Designing a minibinder against a Liquorilactobacillus mali protein

The target was a protein from Liquorilactobacillus mali annotated as a major facilitator superfamily permease, and the sequence used may represent just one domain of it.

Target sequence: MEKSTENNSEFRNILNKLDNIIVLSTISQNETISSSIITFKQSKTEDNTLYIMTDSKTNRVRNIRQNGIASLTTWFDEKTGMRISSNNIDSEIIEGNEMLTEIVAHPEIKDLSEDFNNNVVIKLTVHSALIESFQSSPTVTTFS

Starting minibinder, 68 residues: MTREEIIAFLESDDPDDDEADRQLKKMLLQSIEEAEGSGASGTADRLYRVAETFAQQKEGERAARRRQ

Co-folded model of the target and the binder:
Amino acid sequence: MEKSTENNSEFRNILNKLDNIIVLSTISQNETISSSIITFKQSKTEDNTLYIMTDSKTNRVRNIRQNGIASLTTWFDEKTGMRISSNNIDSEIIEGNEMLTEIVAHPEIKDLSEDFNNNVVIKLTVHSALIESFQSSPTVTTFS
Amino acid sequence: MTREEIIAFLESDDPDDDEADRQLKKMLLQSIEEAEGSGASGTADRLYRVAETFAQQKEGERAARRRQ
């Protein structure tokens, strides 16, 4: 086993075993929390980057445009309880010509939708994450 | 690739394309046409480079399938 990036390797290995579904939480300018269940794709080249493609006219998109604040929680593995959460995330909206650039640079984004019209890409960059399971003490993974 | 070759790629109807690829070709072609029509030459240059990268990815996928 190569030791090129221990934190990145563990994070990717765990995400590969989980459903590609998160609860994404965002906050409005009025400090109202919006939570939604949404699918994602982990970047193939950057372990701590998650991509979402979603309707441009949703509260989650509006909120991220306004403040960039987001948190996420994955679904959990039913056997082990393995799950990941983070409240230390950079989020940004990628749209228009920049969305085309991102999709070409990261082809895995194409798996999120067959219709790019009216959609934007949310790019989530996780800086630290809590990893929990039924039988292990929680651990924190960080990315520099 | 020349710009003429990039446009031909974006206009091509490749049976190996899935729906996402067809949509990406359409959107890239449309965005290039809009940038050129408005005189936004820097934007057009960037979009042509993106389209060329896309074309190279499709050729690499074909080459990989031929080796299997």
């Amino acid at each position: 086993m190569e030791k090129s990036t221990e934190n990145n390797s563990e994070f990717r290995n765990i995400l590969n075993k989980l459903d590609n579904i998160i609860v994404l939480s965002t906050i409005s300018q009025n400090e109202t929390i919006s939570s939604s269940i949404i699918t994602f794709k982990q970047s193939k080249t950057e372990d701590n980057t998650l991509y979402i493609m979603t309707d441009s006219k949703t509260n989650r998109v509006r909120n991220i445009r306004q403040n960039g604040i987001a948190s996420l929680t994955t679904w959990f593995d039913e056997k082990t309880g393995m799950r990941i959460s983070s409240n230390n995330i950079d989020s940004e909206i990628i749209e228009g010509n920049e969305m085309l650039t991102e999709i070409v640079a990261h082809p895995e984004i194409k798996d999120l939708s067959e219709d790019f019209n009216n959609n934007v890409v949310i790019k989530l960059t996780v800086h630290s994450a809590l990893i929990e399971s039924f039988q292990s003490s929680p651990t924190v993974t960080t990315f520099s | 690739m020349t710009r003429e070759e990039i446009i031909a790629f974006l206009e091509s109807d490749d049976p190996d394309d899935d729906e996402a690829d067809r949509q990406l070709k359409k959107m890239l072609l449309q965005s290039i046409e809009e940038a050129e029509g408005s005189g936004a030459s820097g934007t057009a240059d960037r979009l042509y480079r993106v389209a060329e990268t896309f074309a190279q990815q499709k050729e690499g996928e074909r080459a990989a399938r031929r080796r299997q």

The site on the target comprised helical residues from Asn97 to Lys110, including the nonpolar Leu100, Ile103 and Val104, and a neighboring loop from Ser113 to Asn117. The binder faced it with its second and third helices. All structures and effects on binding described here were computed, and none has been tested by experiment.

Each mutant was made from the incumbent, the best design up to that point, and compared with it. The starting design was the first incumbent.

1. The mutant with Asp21→Ala and Leu47→Phe was predicted to be a far worse binder than the incumbent. The binder's Asp21, in helix 2, had formed a salt bridge with the target's Lys110, while Leu47, in helix 3, had rested against the target's Asn97. Alanine cannot pair with a charge, and phenylalanine is bulkier and less adaptable than leucine. Either change could have been costly, but the mutant could not be placed reliably on the target, so its contacts were unknown.

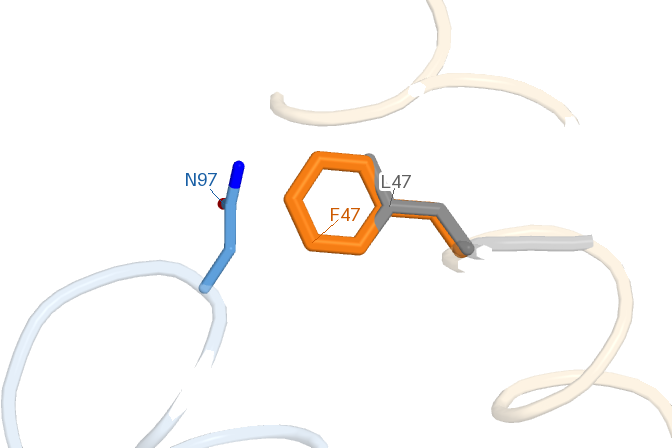
Leu47→Phe is laid onto the earlier design's pose beside target Asn97, with the old side chain gray, the new one orange and the target blue. Each close-up shows one of several predicted models, with close polar atoms joined by dashes; a bond that most other predictions lack is treated as absent in the text.

2. Three swaps were made in helix 3: Arg46→His, Thr53→Ile and Gln57→Phe. The predicted outcome was a steep decline in binding. The binder's Arg46 had made no lasting contact, but Thr53 had touched the target's Val104, and Gln57 had hydrogen-bonded to that valine's backbone. No dependable bound structure emerged. A phenyl ring cannot replace an amide's hydrogen bond, which offered one possible explanation.

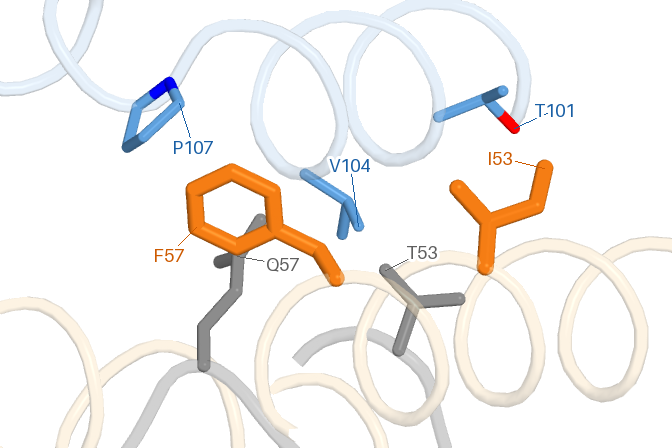
Thr53→Ile and Gln57→Phe are shown with target Thr101, Val104 and Pro107.

3. With Glu19→Gly and Gln23→Ser in helix 2, the binder was predicted to outbind the incumbent by a wide margin. Glu19 had lain against the target's Glu114, which glycine only grazed. Ser23 kept the glutamine's contact with the target's Phe116 and added a hydrogen bond to its backbone, and the binder's Ala20 now reached Phe116 too. Shorter side chains plausibly let the helix settle against the loop, and removing Glu19 may have relieved repulsion between two acids. Their separate contributions were unknown, and both swaps passed into the new incumbent.

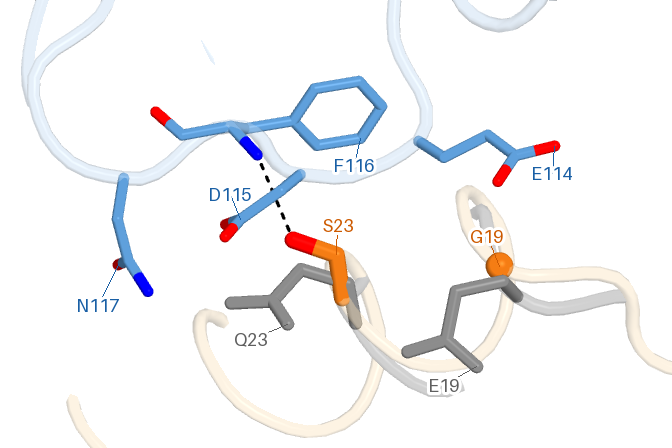
Gln23→Ser and Glu19→Gly are shown with target Glu114, Asp115, Phe116 and Asn117.

4. For Ala20→Ser, Met27→Leu and Ser31→Glu, all in helix 2, predicted affinity fell below the incumbent's. Ser20 still met the target's Lys110 and Phe116, and Leu27 still met Leu100 and Phe116. Glu31 lay against the target's Asn97 and Leu100 but lacked the serine's hydrogen bond to Asn97. With so many contacts preserved, the cause was unclear, although a charged group beside the nonpolar Leu100 may have been unwelcome.

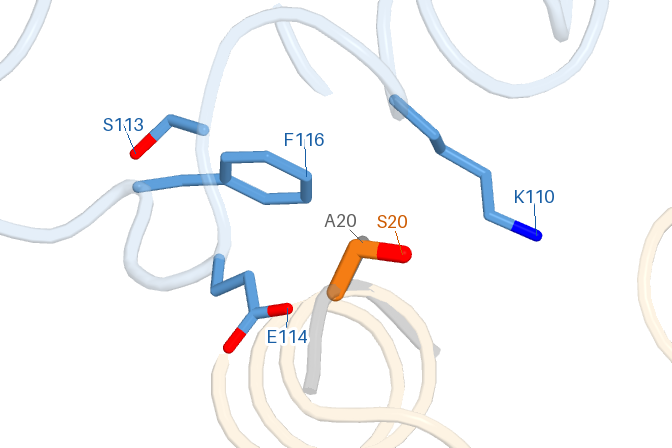
Ala20→Ser is shown with target Lys110, Ser113, Glu114 and Phe116.

5. The mutant carrying Asp18→Ser and Ser31→Ala was the stronger binder in the model. Position 18, in a binder loop, had no persistent target contact with either residue. Ala31 gave up the hydrogen bond to the target's Asn97 and only brushed Asn97 and Leu100, so that bond was evidently dispensable. The contacts did not explain the gain. Alanine may have stabilized helix 2, or losing Asp18 may have eased repulsion from the target's acidic loop. This mutant became the incumbent.

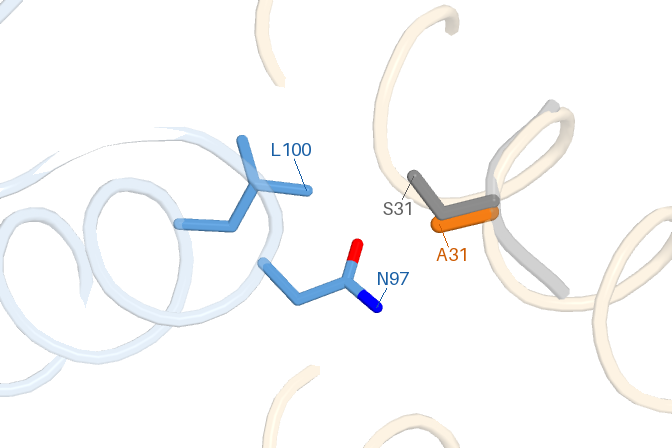
Ser31→Ala is shown with target Asn97 and Leu100.

6. The Ser23→Phe and Phe54→Trp mutant was computed to be a much poorer binder than the incumbent, with no trustworthy placement on the target. Ser23 had nestled against the target's Asp115 and Phe116, hydrogen-bonding to the latter's backbone, and Phe54 in helix 3 had contacted Val104. Both swaps added bulk. The first also removed a hydroxyl, and a large ring probably suited that close approach to the loop poorly.

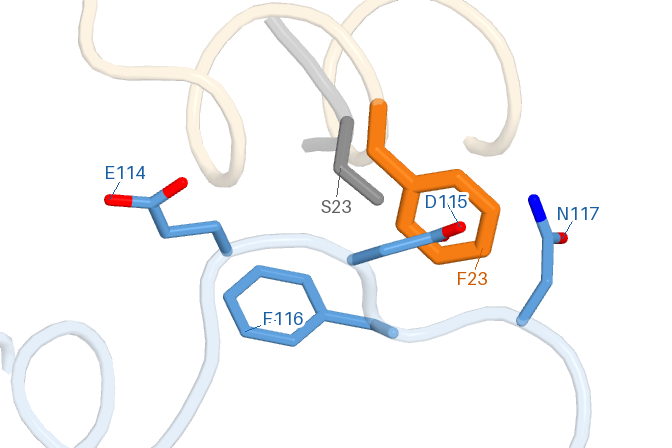
Ser23→Phe is laid onto the earlier design's pose near target Glu114, Asp115, Phe116 and Asn117.

7. Helix 2 received Ala20→Val and Leu24→Thr, and modeled binding declined sharply. Ala20 had fitted against the target's Lys110 and Phe116, while Leu24 had spanned Leu100, Ile103, Val104 and Phe116. The mutant's contacts could not be determined. Threonine is shorter and more polar than leucine and would be expected to cover this hydrophobic patch poorly. Both new residues also branch at the beta carbon, which tends to destabilize helices.

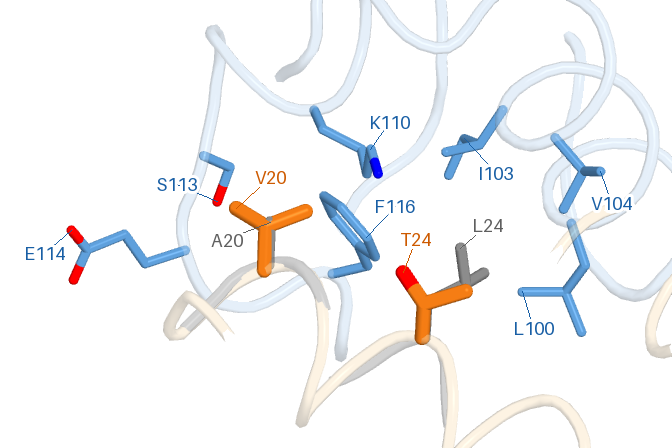
Leu24→Thr and Ala20→Val are laid onto the earlier design's pose near target Leu100, Ile103, Val104, Lys110 and Phe116.

8. With Ser23→Ile and Leu28→Arg in place, the binder was predicted to fall far short of the incumbent. Again no convincing complex was obtained. Isoleucine could not reproduce the hydrogen bond from Ser23 to the backbone of the target's Phe116, and arginine put a charge where the binder's Leu28 had covered the target's Leu100. Either mismatch might have been enough.

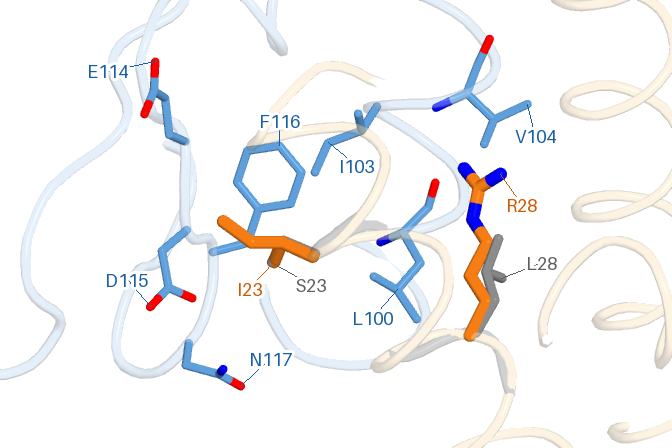
Ser23→Ile and Leu28→Arg are laid onto the earlier design's pose near target Leu100, Val104, Asp115 and Phe116.

9. For Leu24→Gln with Leu28→Asp, expected affinity was greatly diminished. The two leucines, a turn apart on helix 2, had shared the target's Leu100, with Leu24 also reaching Ile103, Val104 and Phe116. The mutant's position on the target was unresolved. Polar groups shed water at a cost that nonpolar partners cannot repay, so the loss probably reflected the removal of a hydrophobic center.

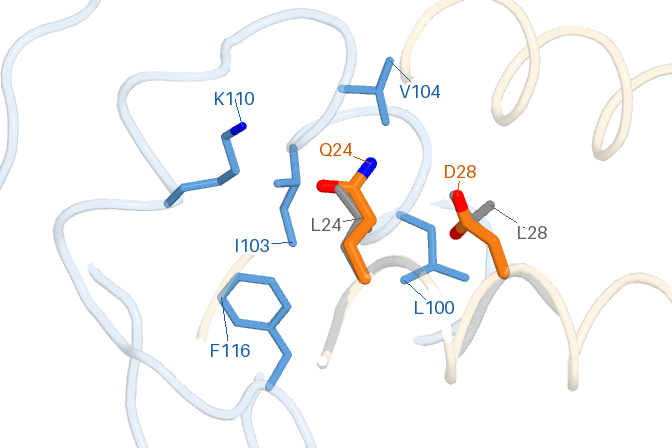
Leu24→Gln and Leu28→Asp are laid onto the earlier design's pose near target Leu100, Ile103, Val104 and Phe116.

10. The mutant combining Ala20→Ser and Met27→Gln was much the weaker binder by prediction. Yet both positions kept their old partners and gained hydrogen bonds: Ser20 to the target's Glu114, backbone to backbone, and Gln27 to Asn117. Burying a polar amide against the target's Leu100 and Phe116 may have cost more than the bonds returned. Ser20 had also appeared in mutant 4, however, and could not be cleared of blame.

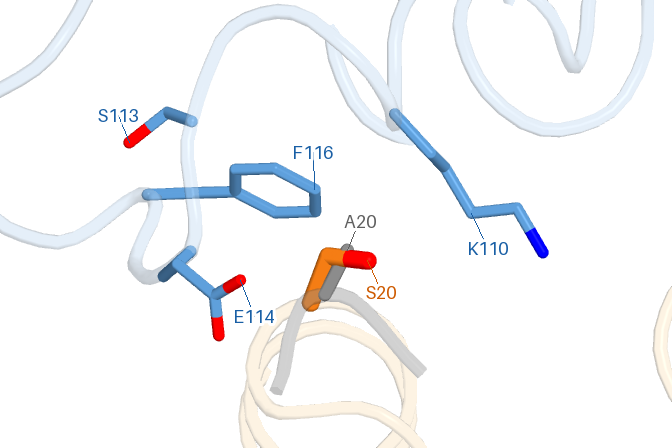
Ala20→Ser is shown near target Lys110, Ser113, Glu114 and Phe116.

11. In helix 3, Val50→Glu with Phe54→Tyr gave a worse predicted binder than the incumbent. Val50 had touched the target's Thr101 and Val104. Glu50 hydrogen-bonded to Thr101 but no longer met Val104, while Tyr54 kept the phenylalanine's contact with that valine. Elsewhere, the binder's Leu24 parted from Val104 and its Leu47 from Asn97. One new hydrogen bond apparently did not offset the looser packing.

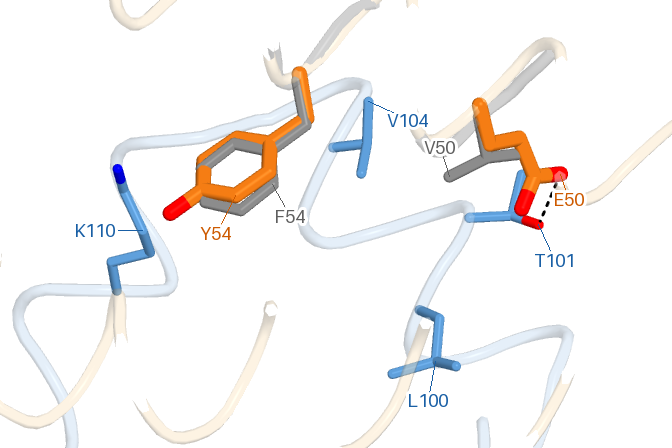
Val50→Glu and Phe54→Tyr are shown with target Leu100, Thr101, Val104 and Lys110.

12. The swaps Lys26→Arg, Thr43→Glu and Val50→Thr brought an improvement in computed binding. In helix 2, Lys26 had lacked a regular partner, whereas Arg26 formed a salt bridge with the target's Asp115. In helix 3, Glu43 hydrogen-bonded to the target's Asn97, which threonine had scarcely reached. Thr50, similar in shape to valine, hydrogen-bonded to Thr101 and, unlike Glu50, stayed in contact with Val104. Although the binder's Leu24 lost touch with Phe116, the gain was consistent with adding polar partners around a largely intact hydrophobic center. No one swap could be credited, and all three entered the new incumbent.

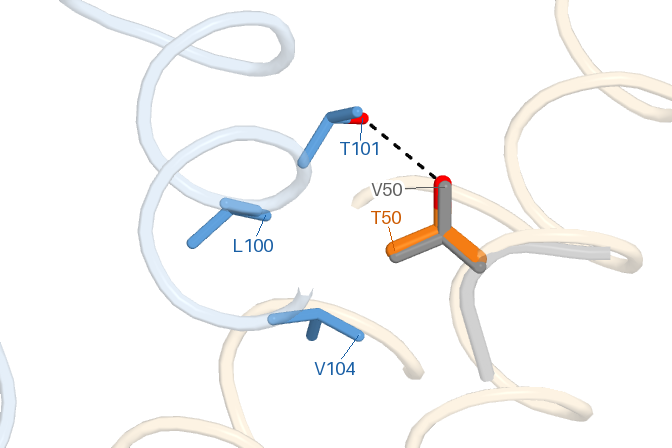
Val50→Thr is shown with target Leu100, Thr101 and Val104.

13. Bearing Gly19→Asn, Leu47→Asp and Thr53→Tyr, the binder was expected to underperform the incumbent. Asn19 made fuller contact with the target's Glu114, Tyr53 remained against Val104, and the binder's Gln57 gained a contact with that valine. Asp47 turned the leucine's contact with the target's Asn97 into a hydrogen bond, but the binder's Glu43 lost its own bond to Asn97. The two acids, a turn apart, may have repelled each other or competed for one partner.

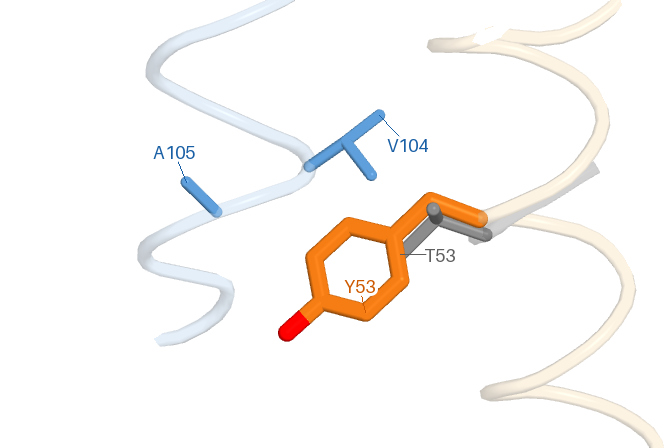
Thr53→Tyr is shown with target Val104 and Ala105.

14. With Asp21→Leu, Leu28→Ile and Phe54→Ser, modeled affinity was reduced relative to the incumbent. Leu21 forfeited the salt bridge to the target's Lys110 and found no other partner. Ile28 still met Leu100, and Ser54 still met Val104, though with far less surface to offer than phenylalanine. The binder's Leu24 regained contact with the target's Phe116 as Ser23 lost it. The missing charge pair was a plausible cause, in keeping with mutant 1, but was not tested alone.

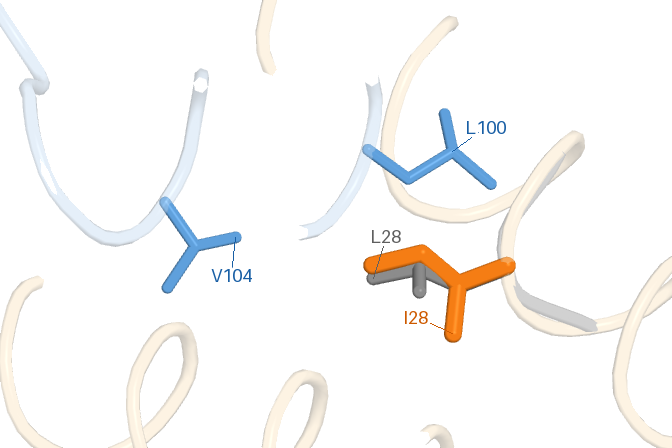
Leu28→Ile is shown with target Leu100 and Val104.

15. The Ala20→Asp and Ala31→Gln mutant was predicted to bind far more weakly and yielded no credible complex. In the incumbent, Ala20 touched the target's Lys110 and Phe116 and shared a backbone hydrogen bond with Glu114, while Ala31 skimmed Asn97 and Leu100. Aspartate may have crowded the loop or repelled Glu114. Glutamine, like the earlier glutamate at position 31, may have been too long and polar beside Leu100.

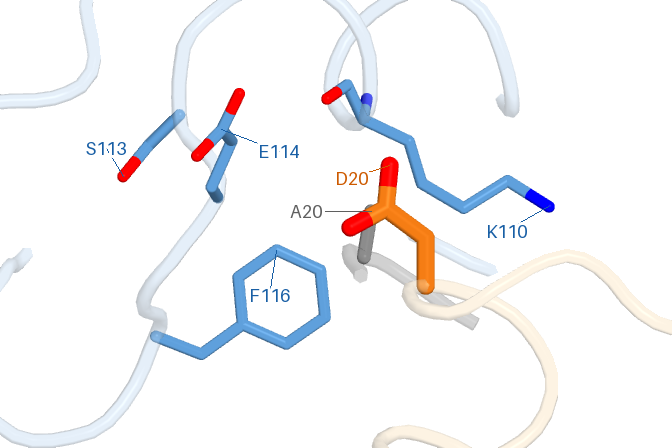
Ala20→Asp is shown with target Lys110, Ser113, Glu114 and Phe116.

16. Together, Gly19→Phe, Ala20→Lys and Leu47→His made a far worse binder than the incumbent, according to the model. The first two swaps placed large side chains where the binder's smallest residues had approached the target's Glu114, and the third altered the contact with Asn97. Crowding at the loop was a reasonable inference, though there was no reliable bound structure to confirm it.

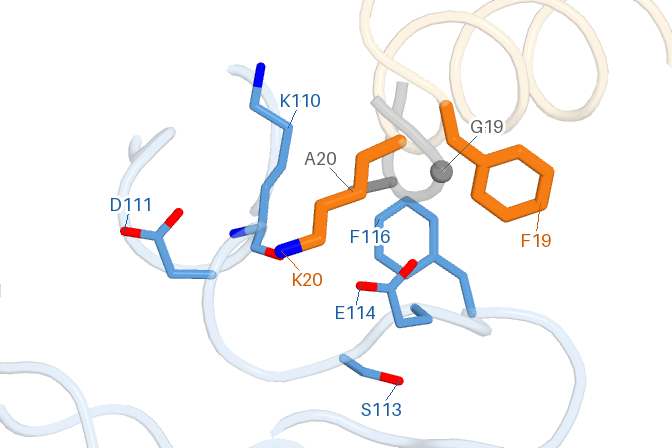
Ala20→Lys and Gly19→Phe are shown with target Lys110, Asp111, Glu114 and Phe116.

17. Ala20→Lys was paired with Asp21→Trp, and the predicted result was a large decline. Lys20 formed salt bridges with the target's Asp111 and Glu114 but lost the alanine's contact with Phe116 and its backbone hydrogen bond. Trp21 leaned on the target's Lys110 without pairing with its charge. The binder's Ser23 also separated from the target's Phe116, and Leu24 from Leu100. The new salt bridges apparently came at the expense of a close fit along helix 2.

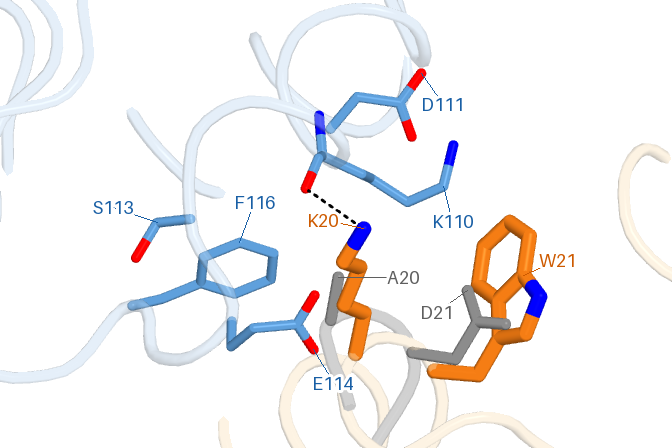
Ala20→Lys and Asp21→Trp are shown with target Lys110, Asp111, Glu114 and Phe116.

The best design overall was mutant 12, which carried Asp18→Ser, Glu19→Gly, Gln23→Ser, Lys26→Arg, Ser31→Ala, Thr43→Glu and Val50→Thr. Its interface was modeled with confidence, and it was predicted to bind far better than the starting design.

Its sequence: MTREEIIAFLESDDPDDSGADRSLKRMLLQAIEEAEGSGASGEADRLYRTAETFAQQKEGERAARRRQ

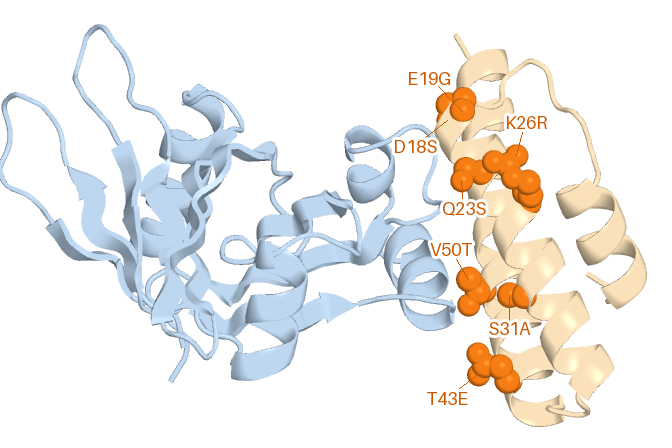
The whole final complex is shown with the target pale blue, the binder pale orange and the side chains that differ from the start as orange spheres.

Because swaps were always made in groups, the preferences at single positions remain inferences. The predictions favored a nonpolar center, with the binder's Leu24, Met27 and Leu28 covering the target's Leu100, Ile103, Val104 and Phe116, and Thr53 and Phe54 flanking Val104. Beside the target's loop they favored small binder residues: Gly19, Ala20 and a hydrogen-bonding Ser23. A small Ala31 suited the other end of that helix.

Around this center, the predictions favored matched polar partners: the binder's Asp21 for the target's Lys110, Arg26 for Asp115, Glu43 for Asn97 (with Leu47 alongside), Thr50 for Thr101, and Gln57 for the backbone of Val104. They argued against bulk at binder positions 19, 20 and 23, polar or charged residues at 24, 27 and 28, long polar residues at 31, and loss of the acid at 21. New hydrogen bonds and salt bridges accompanied better predicted binding only when the hydrophobic center was largely preserved.